Antibody mutations against an actinomycete recombinase domain

A glycine at the tip of a helix, followed by a second glycine in the adjoining loop, is the landmark of this site. The target is a resolvase/invertase-type recombinase catalytic domain-containing protein from Actinomycetes, and the binder is an antibody Fv. All structures are computed, and every statement about binding rests on prediction rather than measurement.

Target: MYAAIYTRNARPNAGLFQAQCADCKRLAAESGFEVVGEFHDDGHPGSGLDQLLALARGGNVSAVVVRDVNRFGRAFDAFGRVMTTLDEVGVLLYIVGEGRLTDTQRSVLGLMRVLTDCGTEQPRRGLRP

Starting antibody: VH: QVQLQESGPGLVAPSQSLSITCTVSGFSLTDHNVNWVRQPPGKGLEWLGMINSGGREVYNSALKSRLSISKDNSKSQVFLKMNSLHTDDTARYYCARMKHIALDYWGQGTTLTVSS VL: DIVLTQSPASLSASVGETVTITCRASGNVNIFVAWYQQKQGKSPQLLVYSASNLADGVPSRFSGSGSGTQYSLKINSLQPEDFGSYYCQHLLSTPKTFGGGTKLEIK

Here is the predicted structure of the unmutated complex.
Amino acid sequence: MYAAIYTRNARPNAGLFQAQCADCKRLAAESGFEVVGEFHDDGHPGSGLDQLLALARGGNVSAVVVRDVNRFGRAFDAFGRVMTTLDEVGVLLYIVGEGRLTDTQRSVLGLMRVLTDCGTEQPRRGLRP
Amino acid sequence: QVQLQESGPGLVAPSQSLSITCTVSGFSLTDHNVNWVRQPPGKGLEWLGMINSGGREVYNSALKSRLSISKDNSKSQVFLKMNSLHTDDTARYYCARMKHIALDYWGQGTTLTVSS
Amino acid sequence: DIVLTQSPASLSASVGETVTITCRASGNVNIFVAWYQQKQGKSPQLLVYSASNLADGVPSRFSGSGSGTQYSLKINSLQPEDFGSYYCQHLLSTPKTFGGGTKLEIK
Repeated sequence: MYAAIYTRNARPNAGLFQAQCADCKRLAAESGFEVVGEFHDDGHPGSGLDQLLALARGGNVSAVVVRDVNRFGRAFDAFGRVMTTLDEVGVLLYIVGEGRLTDTQRSVLGLMRVLTDCGTEQPRRGLRP
Repeated sequence: QVQLQESGPGLVAPSQSLSITCTVSGFSLTDHNVNWVRQPPGKGLEWLGMINSGGREVYNSALKSRLSISKDNSKSQVFLKMNSLHTDDTARYYCARMKHIALDYWGQGTTLTVSS
Repeated sequence: DIVLTQSPASLSASVGETVTITCRASGNVNIFVAWYQQKQGKSPQLLVYSASNLADGVPSRFSGSGSGTQYSLKINSLQPEDFGSYYCQHLLSTPKTFGGGTKLEIK
């Protein structure tokens, strides 16, 4: 069974990139996957993430491995796009230190990111009775 | 040893449907993806679609409305169906195993002629 | 869709020569490129996967290279059995398109 790795740093950092790759590869091997694709972005998620999702939509892998879900970015639409794509194509998500992300955990993380994005705006609360 | 063998009707009239069977041996359809590729006479290769080990299908978008790929893991068979045939569909049709994100074993192919 | 432009479309060469065939993708395919050889009247055969890895049983005179949008197949010291057609394919995304082919002929 095949997996792909996604890594991301806020700025280029060879040491951190290599550490993420090593950790993700170790988890993939422990979980019974052969790594066939490695995708990387520096800064915001961009072309690396887009290529990862294209590989997944192409039916090429059974799993994606990341250090943590923040690699996909903190914006609701970026996280939502990844989770929707993986659900639609039946691709598993593995997190370093956590293992396979369950459907319940996916749902909880999705809801928390929606609430966080909405919480960055100050909703008008009426002081009226 | 890995083998793939295509079996199809040979000659079909326009507007009818094509059904080709790919019979595989030497590997399990639950372990590997199978792709379909065609080659019109004297022309290049055109990728048609794939069915992965888990049964997910992906198609060439230009042909998606007319194509269906399915498999029977227990019979070691993969099926290609194409509706609404045109003379432009005349080609040699191949099935091929995917390994390492490449098509490492190909069948001999079966020729389809679409003619009235 | 990602289009692969393969060049040259045809090539004449002598036994013992070294030739290079190129494949340019309209978008980044991140080394998910395979090369195939097809002899007249036969099925294609895999030569190279993941841009640079030789398939089992392929002679070491074949080599693949490239990244991003630019990929090459090099054949050192051509042998009589190397004449035929060559195709690149990308397998990153859907559709998994082929290049237009290169016919390698004896000079």

Numbering runs sequentially along each chain. Antibody residues are marked heavy or light, and all others belong to the target. The glycines, Gly58 and Gly59, lie against heavy Val58 and heavy Met50, with Asn60 hydrogen bonding to light CDR3. Light Phe32 covers a hydrophobic patch of Val36, Phe39 and Leu55. The starting antibody is the current lead until a mutant surpasses it.

Mutant 1. Heavy G54M alters a CDR2 glycine with no steady contact, and heavy I101M alters a CDR3 residue resting on Val36 and Asn60. Introducing the pair leaves predicted affinity about the same, and neither is kept. Heavy Met54 reaches Met1, while heavy Met101 retains the old contacts and adds Leu55. The extra packing may be offset by the cost of ordering flexible side chains.

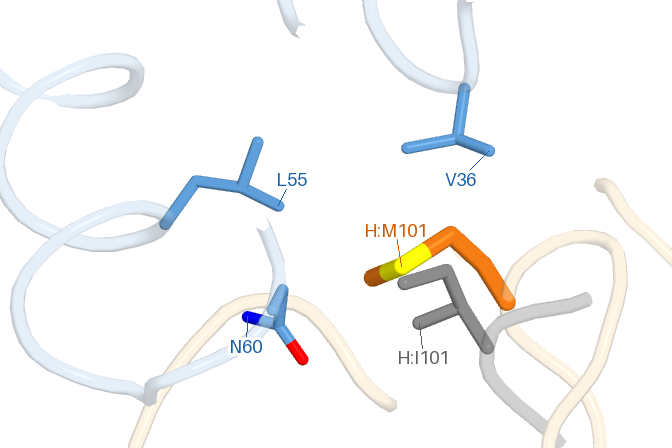
Heavy I101M beside Val36, Leu55 and Asn60, with the old side chain gray, the new one orange and target residues blue. Only one of the repeated predictions is pictured each time, with dashes for its possible hydrogen bonds; the text goes by what most predictions agree on, which may be fewer bonds.

Mutant 2. Heavy V58Y enlarges a CDR2 valine that lies against Gly58. In the model, binding holds, so the current lead stands. The ring spans Gly58 and Gly59, and heavy Asn33 gains a hydrogen bond to the Gly59 backbone. An aromatic ring can lie flat on glycines, but here it seems merely tolerated.

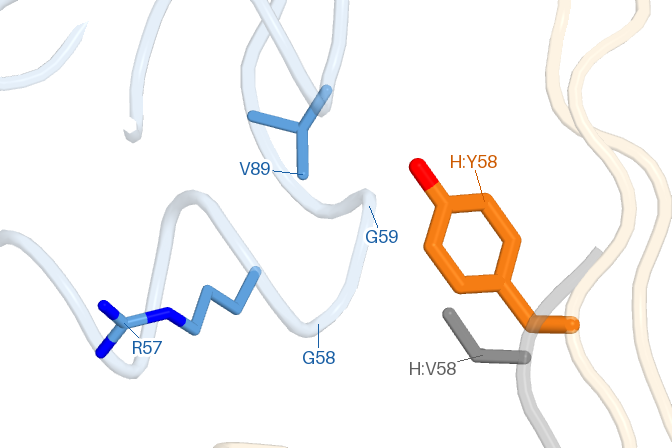
Heavy V58Y with Arg57, Gly58, Gly59 and Val89.

Mutant 3. Light T94P replaces a CDR3 threonine that only grazes Arg57 and Gly58. With this mutation, binding is expected to increase, and the mutant becomes the current lead. The proline packs against Gly58, as light Lys96 now does too. Its compact ring probably suits a surface with no side chain, and may also stiffen the loop.

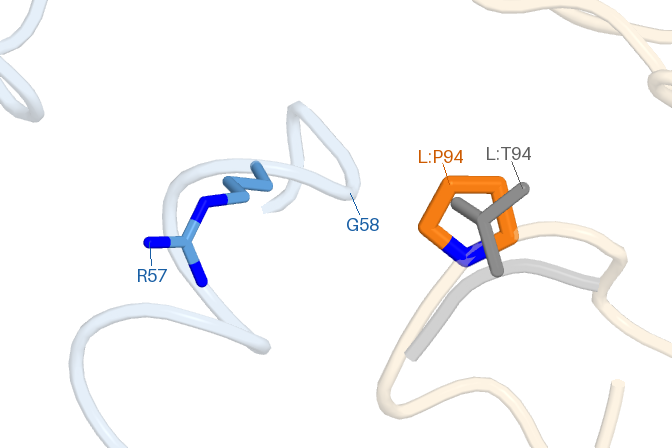
Light T94P with Arg57 and Gly58.

Mutant 4. Heavy V58Q changes a valine that, in the current lead, just brushes Arg57, Gly58 and Gly59. Introducing it decreases predicted affinity, and it is dropped. The glutamine touches Gly58 and hydrogen bonds to the Arg57 backbone. However, heavy Arg56 loses the bonds it makes in the current lead to the Ala56 and Arg57 backbone, and light Pro94 leaves Gly58. The glutamine may be competing with better-placed neighbors.

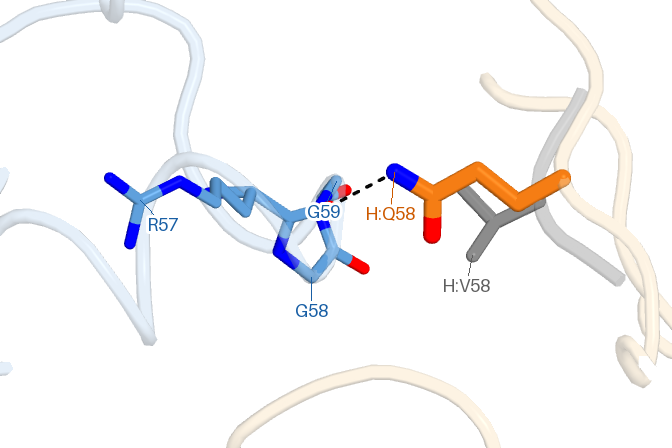
Heavy V58Q with Arg57, Gly58 and Gly59.

Mutant 5. Light L92Y replaces a CDR3 leucine that sits on Ala54 and Leu55 and bonds to Asn60 through its backbone. Modelled binding worsens, so leucine stays. The tyrosine keeps those contacts, packs on Gln51 and bonds to its backbone. Light Asn28 and light Asn30 lose their hydrogen bonds to Gln51, and heavy Arg56 loses its bond to Ala56. The larger ring appears to intrude on an existing polar network.

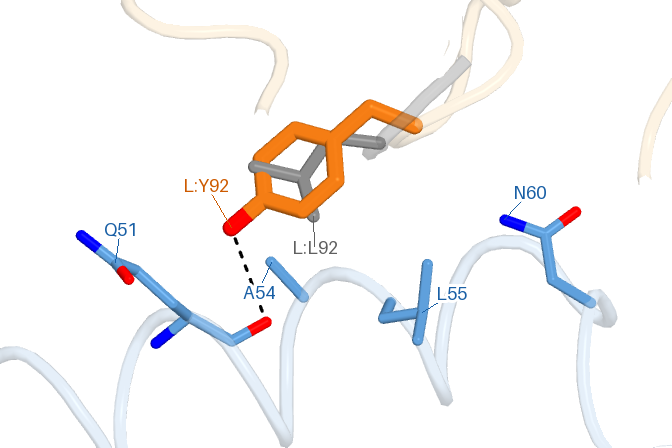
Light L92Y with Gln51, Ala54, Leu55 and Asn60.

Mutant 6. Heavy R56N shortens the CDR2 arginine that bonds to the Ala56 and Arg57 backbone and leans on Val89. Light N30F replaces a CDR1 asparagine that packs and hydrogen bonds with Gln51. Binding is expected to fall sharply, and both are discarded. Heavy Asn56 bonds to the Val89 backbone instead, and light Phe30 offers Gln51 only packing. The bond from light Asn28 to Gln51 and the contact of light Pro94 with Gly58 also disappear. Lost polar contacts are a likely cause, though either mutation could be responsible.

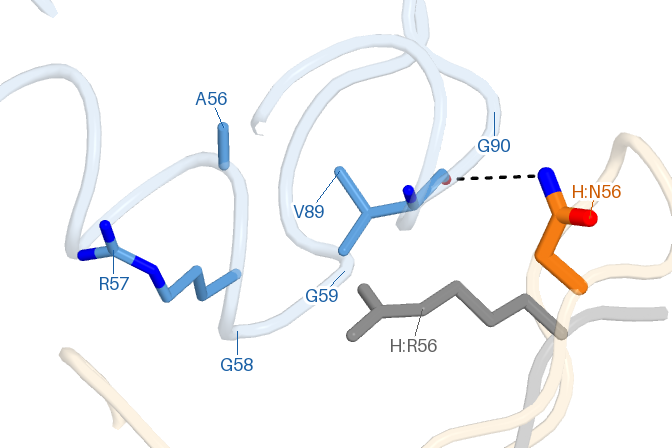
Heavy R56N with Ala56, Arg57, Gly58, Gly59 and Val89.

Mutant 7. Heavy N33D puts a charge on the CDR1 residue that bonds to the Gly59 backbone. Introducing it leaves predicted affinity essentially unchanged, and it is not adopted. The aspartate, normally unable to donate a side-chain hydrogen bond, only skims Gly59, and heavy Met50 stops packing there. These contacts seem to contribute little.

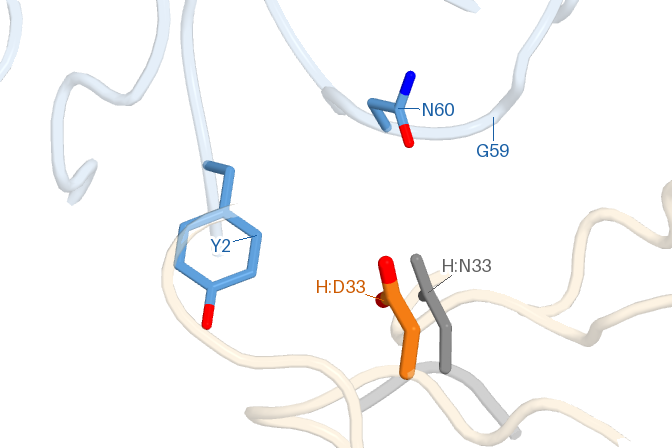
Heavy N33D with Tyr2, Gly59 and Asn60.

Mutant 8. Light P94F exchanges the proline on Gly58 for a large aromatic residue. Modelled binding worsens greatly, and proline is retained. The phenylalanine still packs against Gly58, but heavy Arg56 loses its hold on the Ala56 and Arg57 backbone. Taken with the earlier threonine, this suggests that the position needs a compact, rigid shape more than hydrophobic area.

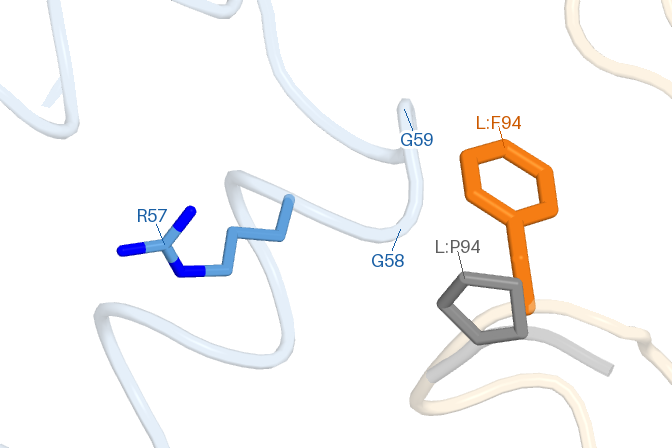
Light P94F with Arg57, Gly58 and Gly59.

Mutant 9. Light L92M revisits the leucine on Ala54 and Leu55. Binding is expected to decrease relative to the current lead, which stands. The methionine keeps Leu55 and reaches Gln51, but gives up Ala54 and the backbone bond to Asn60. As with tyrosine, light Asn28 loses its bond to Gln51, so longer side chains here probably disturb that pairing.

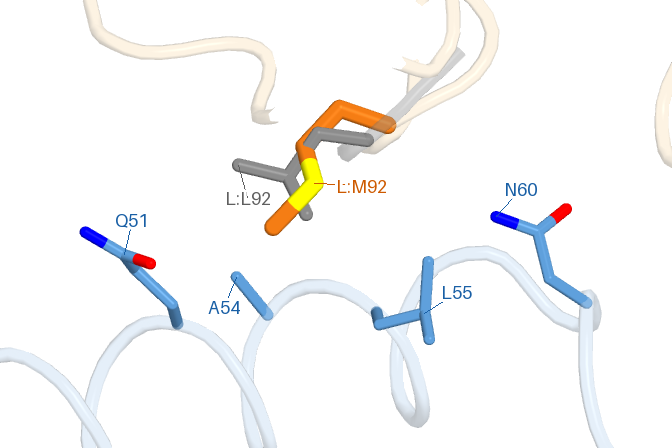
Light L92M with Gln51, Ala54, Leu55 and Asn60.

Mutant 10. Heavy R56K alters the arginine that engages Ala56, Arg57 and Val89, while light S93R enlarges a CDR3 serine scarcely touching Ala54. Introducing them lowers predicted affinity, and neither is kept. Heavy Lys56 stays on Val89 but bonds to the Glu88 backbone instead, and light Arg93 packs against Ala54. Lysine may be unable to bridge the helix-end carbonyls as arginine does, although the light-chain mutation could also matter.

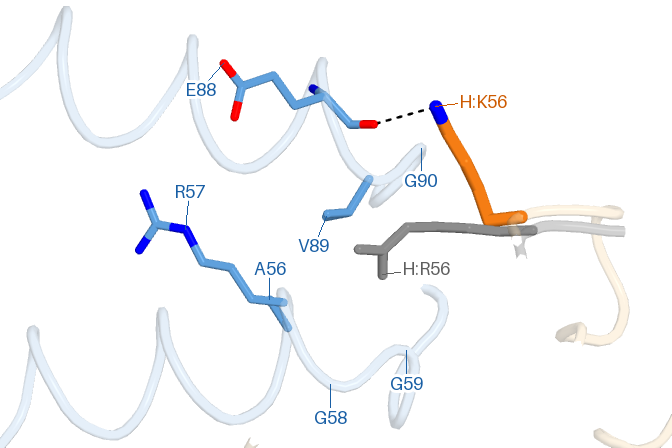
Heavy R56K with Ala56, Arg57, Glu88 and Val89.

Mutant 11. Heavy T30L changes a CDR1 threonine at the fringe of Met1, and light N28L replaces a CDR1 asparagine bonded to Gln51. Modelled binding worsens, so both are rejected. Heavy Leu30 finds no steady partner, and light Leu28 touches Gln51 without a hydrogen bond. That lost bond is the likelier cause, but the mutations are not tested separately.

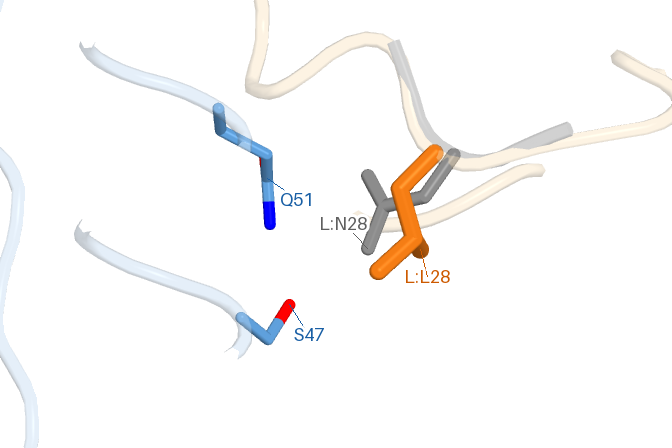
Light N28L with Ser47 and Gln51.

Mutant 12. Heavy N52E changes a CDR2 residue that grazes Gly59, and heavy M98N changes a CDR3 residue that grazes Tyr2 and Asn60. Binding is expected to stay level, and the current lead remains. Heavy Glu52 only brushes the glycine turn and Val89, while heavy Asn98 has no lasting contact. Heavy Met50 leaves Gly59 and heavy Arg56 loses its bond to Ala56, apparently at little net cost.

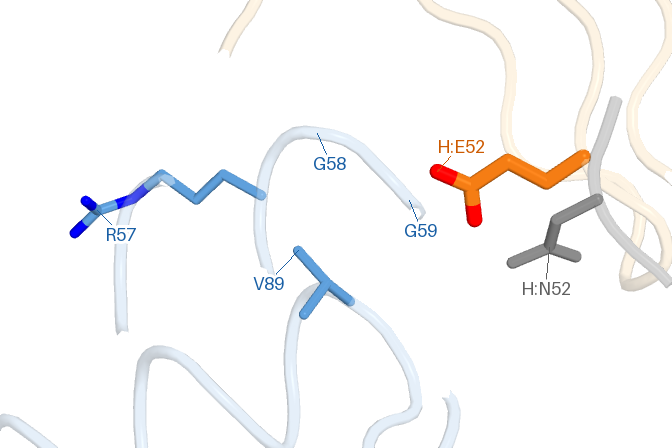
Heavy N52E with Arg57, Gly58, Gly59 and Val89.

Mutant 13. Heavy N52Y places a ring at the same lightly engaged position beside Gly59. Introducing it reduces predicted affinity, and it is set aside. The tyrosine packs on Gly59 and Val89 and bonds to the Arg57 and Gly59 backbone. Heavy Met50 leaves Gly59, and heavy Arg56 shifts from Ala56 and Arg57 to Glu88. Unlike glutamate, the ring seems to push the arginine wholly off the helix end.

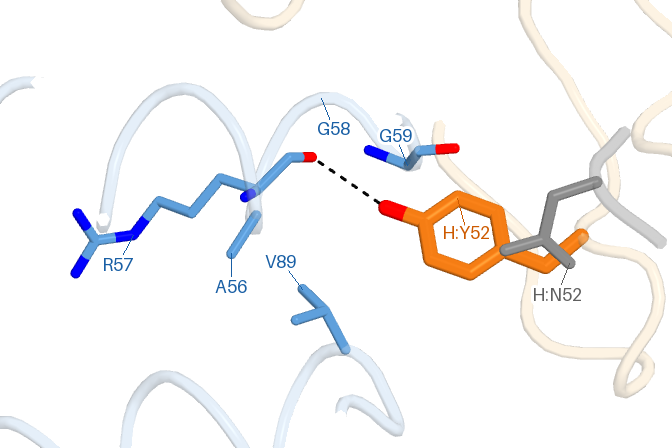
Heavy N52Y with Ala56, Arg57, Gly58, Gly59 and Val89.

Mutant 14. Heavy T30I alters the threonine that hardly reaches Met1. Modelled binding holds, and the mutation is not taken up. The isoleucine makes no steady contact, suggesting that this position lies outside the working interface. This also points, indirectly, to light N28L as the problem in mutant 11.

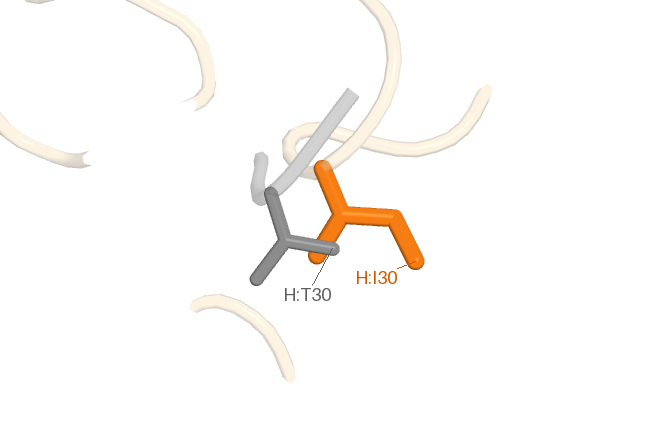
Heavy T30I, with no target residue close enough to be drawn.

Mutant 15. Heavy G54M again changes the glycine with no steady contact. Light K96Q replaces a CDR3 lysine that packs on Gly58 and hydrogen bonds to its backbone and to Asn60. Binding is expected to increase, and this mutant becomes the current lead. Heavy Met54 has no stable contact, while light Gln96 keeps only the Gly58 backbone bond. Asn60 loses its bonds to the backbone of light Leu91 and light Leu92, but gains heavy Asn33 as a partner. Heavy Asn52 now bonds to the Gly59 backbone, and heavy Met98 packs against Tyr2. A neutral, shorter side chain may let the target loop settle toward the heavy chain, though neither mutation is tested alone.

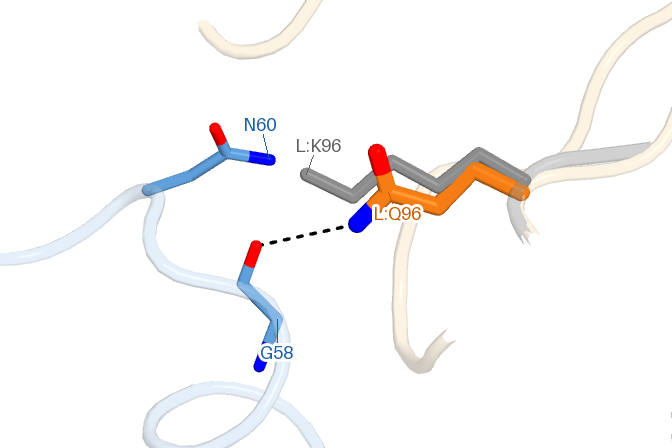
Light K96Q with Gly58 and Asn60.

The best design is mutant 15, carrying light T94P, light K96Q and heavy G54M. It is predicted to bind far better than the starting antibody, with moderate confidence in the modelled interface.

Final antibody: VH: QVQLQESGPGLVAPSQSLSITCTVSGFSLTDHNVNWVRQPPGKGLEWLGMINSMGREVYNSALKSRLSISKDNSKSQVFLKMNSLHTDDTARYYCARMKHIALDYWGQGTTLTVSS VL: DIVLTQSPASLSASVGETVTITCRASGNVNIFVAWYQQKQGKSPQLLVYSASNLADGVPSRFSGSGSGTQYSLKINSLQPEDFGSYYCQHLLSPPQTFGGGTKLEIK

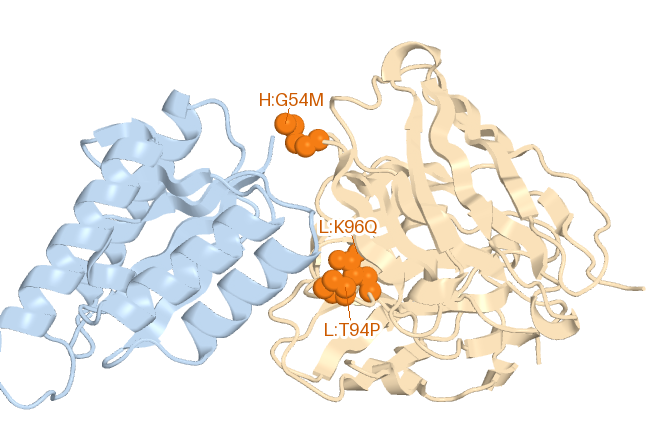
The final complex, with the target pale blue, the antibody pale orange and side chains that differ from the start as orange spheres.

The predictions favor a binder that fits closely around the glycine turn and satisfies its exposed backbone. That means a compact proline at light 94 on Gly58, and arginine at heavy 56 for the Ala56 and Arg57 backbone. Glutamine at light 96 is favored in combination with methionine at heavy 54. Gln51 appears to want hydrogen-bonding partners, supplied by asparagines at light 28 and 30, while Ala54 and Leu55 suit leucine at light 92. Light Phe32 on the hydrophobic patch and the backbone bond from heavy His100 to Tyr2 persist in the final model, but neither residue is varied.

The predictions disfavor bulky rings at light 94 and heavy 52, longer side chains at light 92, and glutamine at heavy 58. A new contact tends to be a poor trade when it pulls heavy Arg56 off the helix end or separates light Asn28 from Gln51.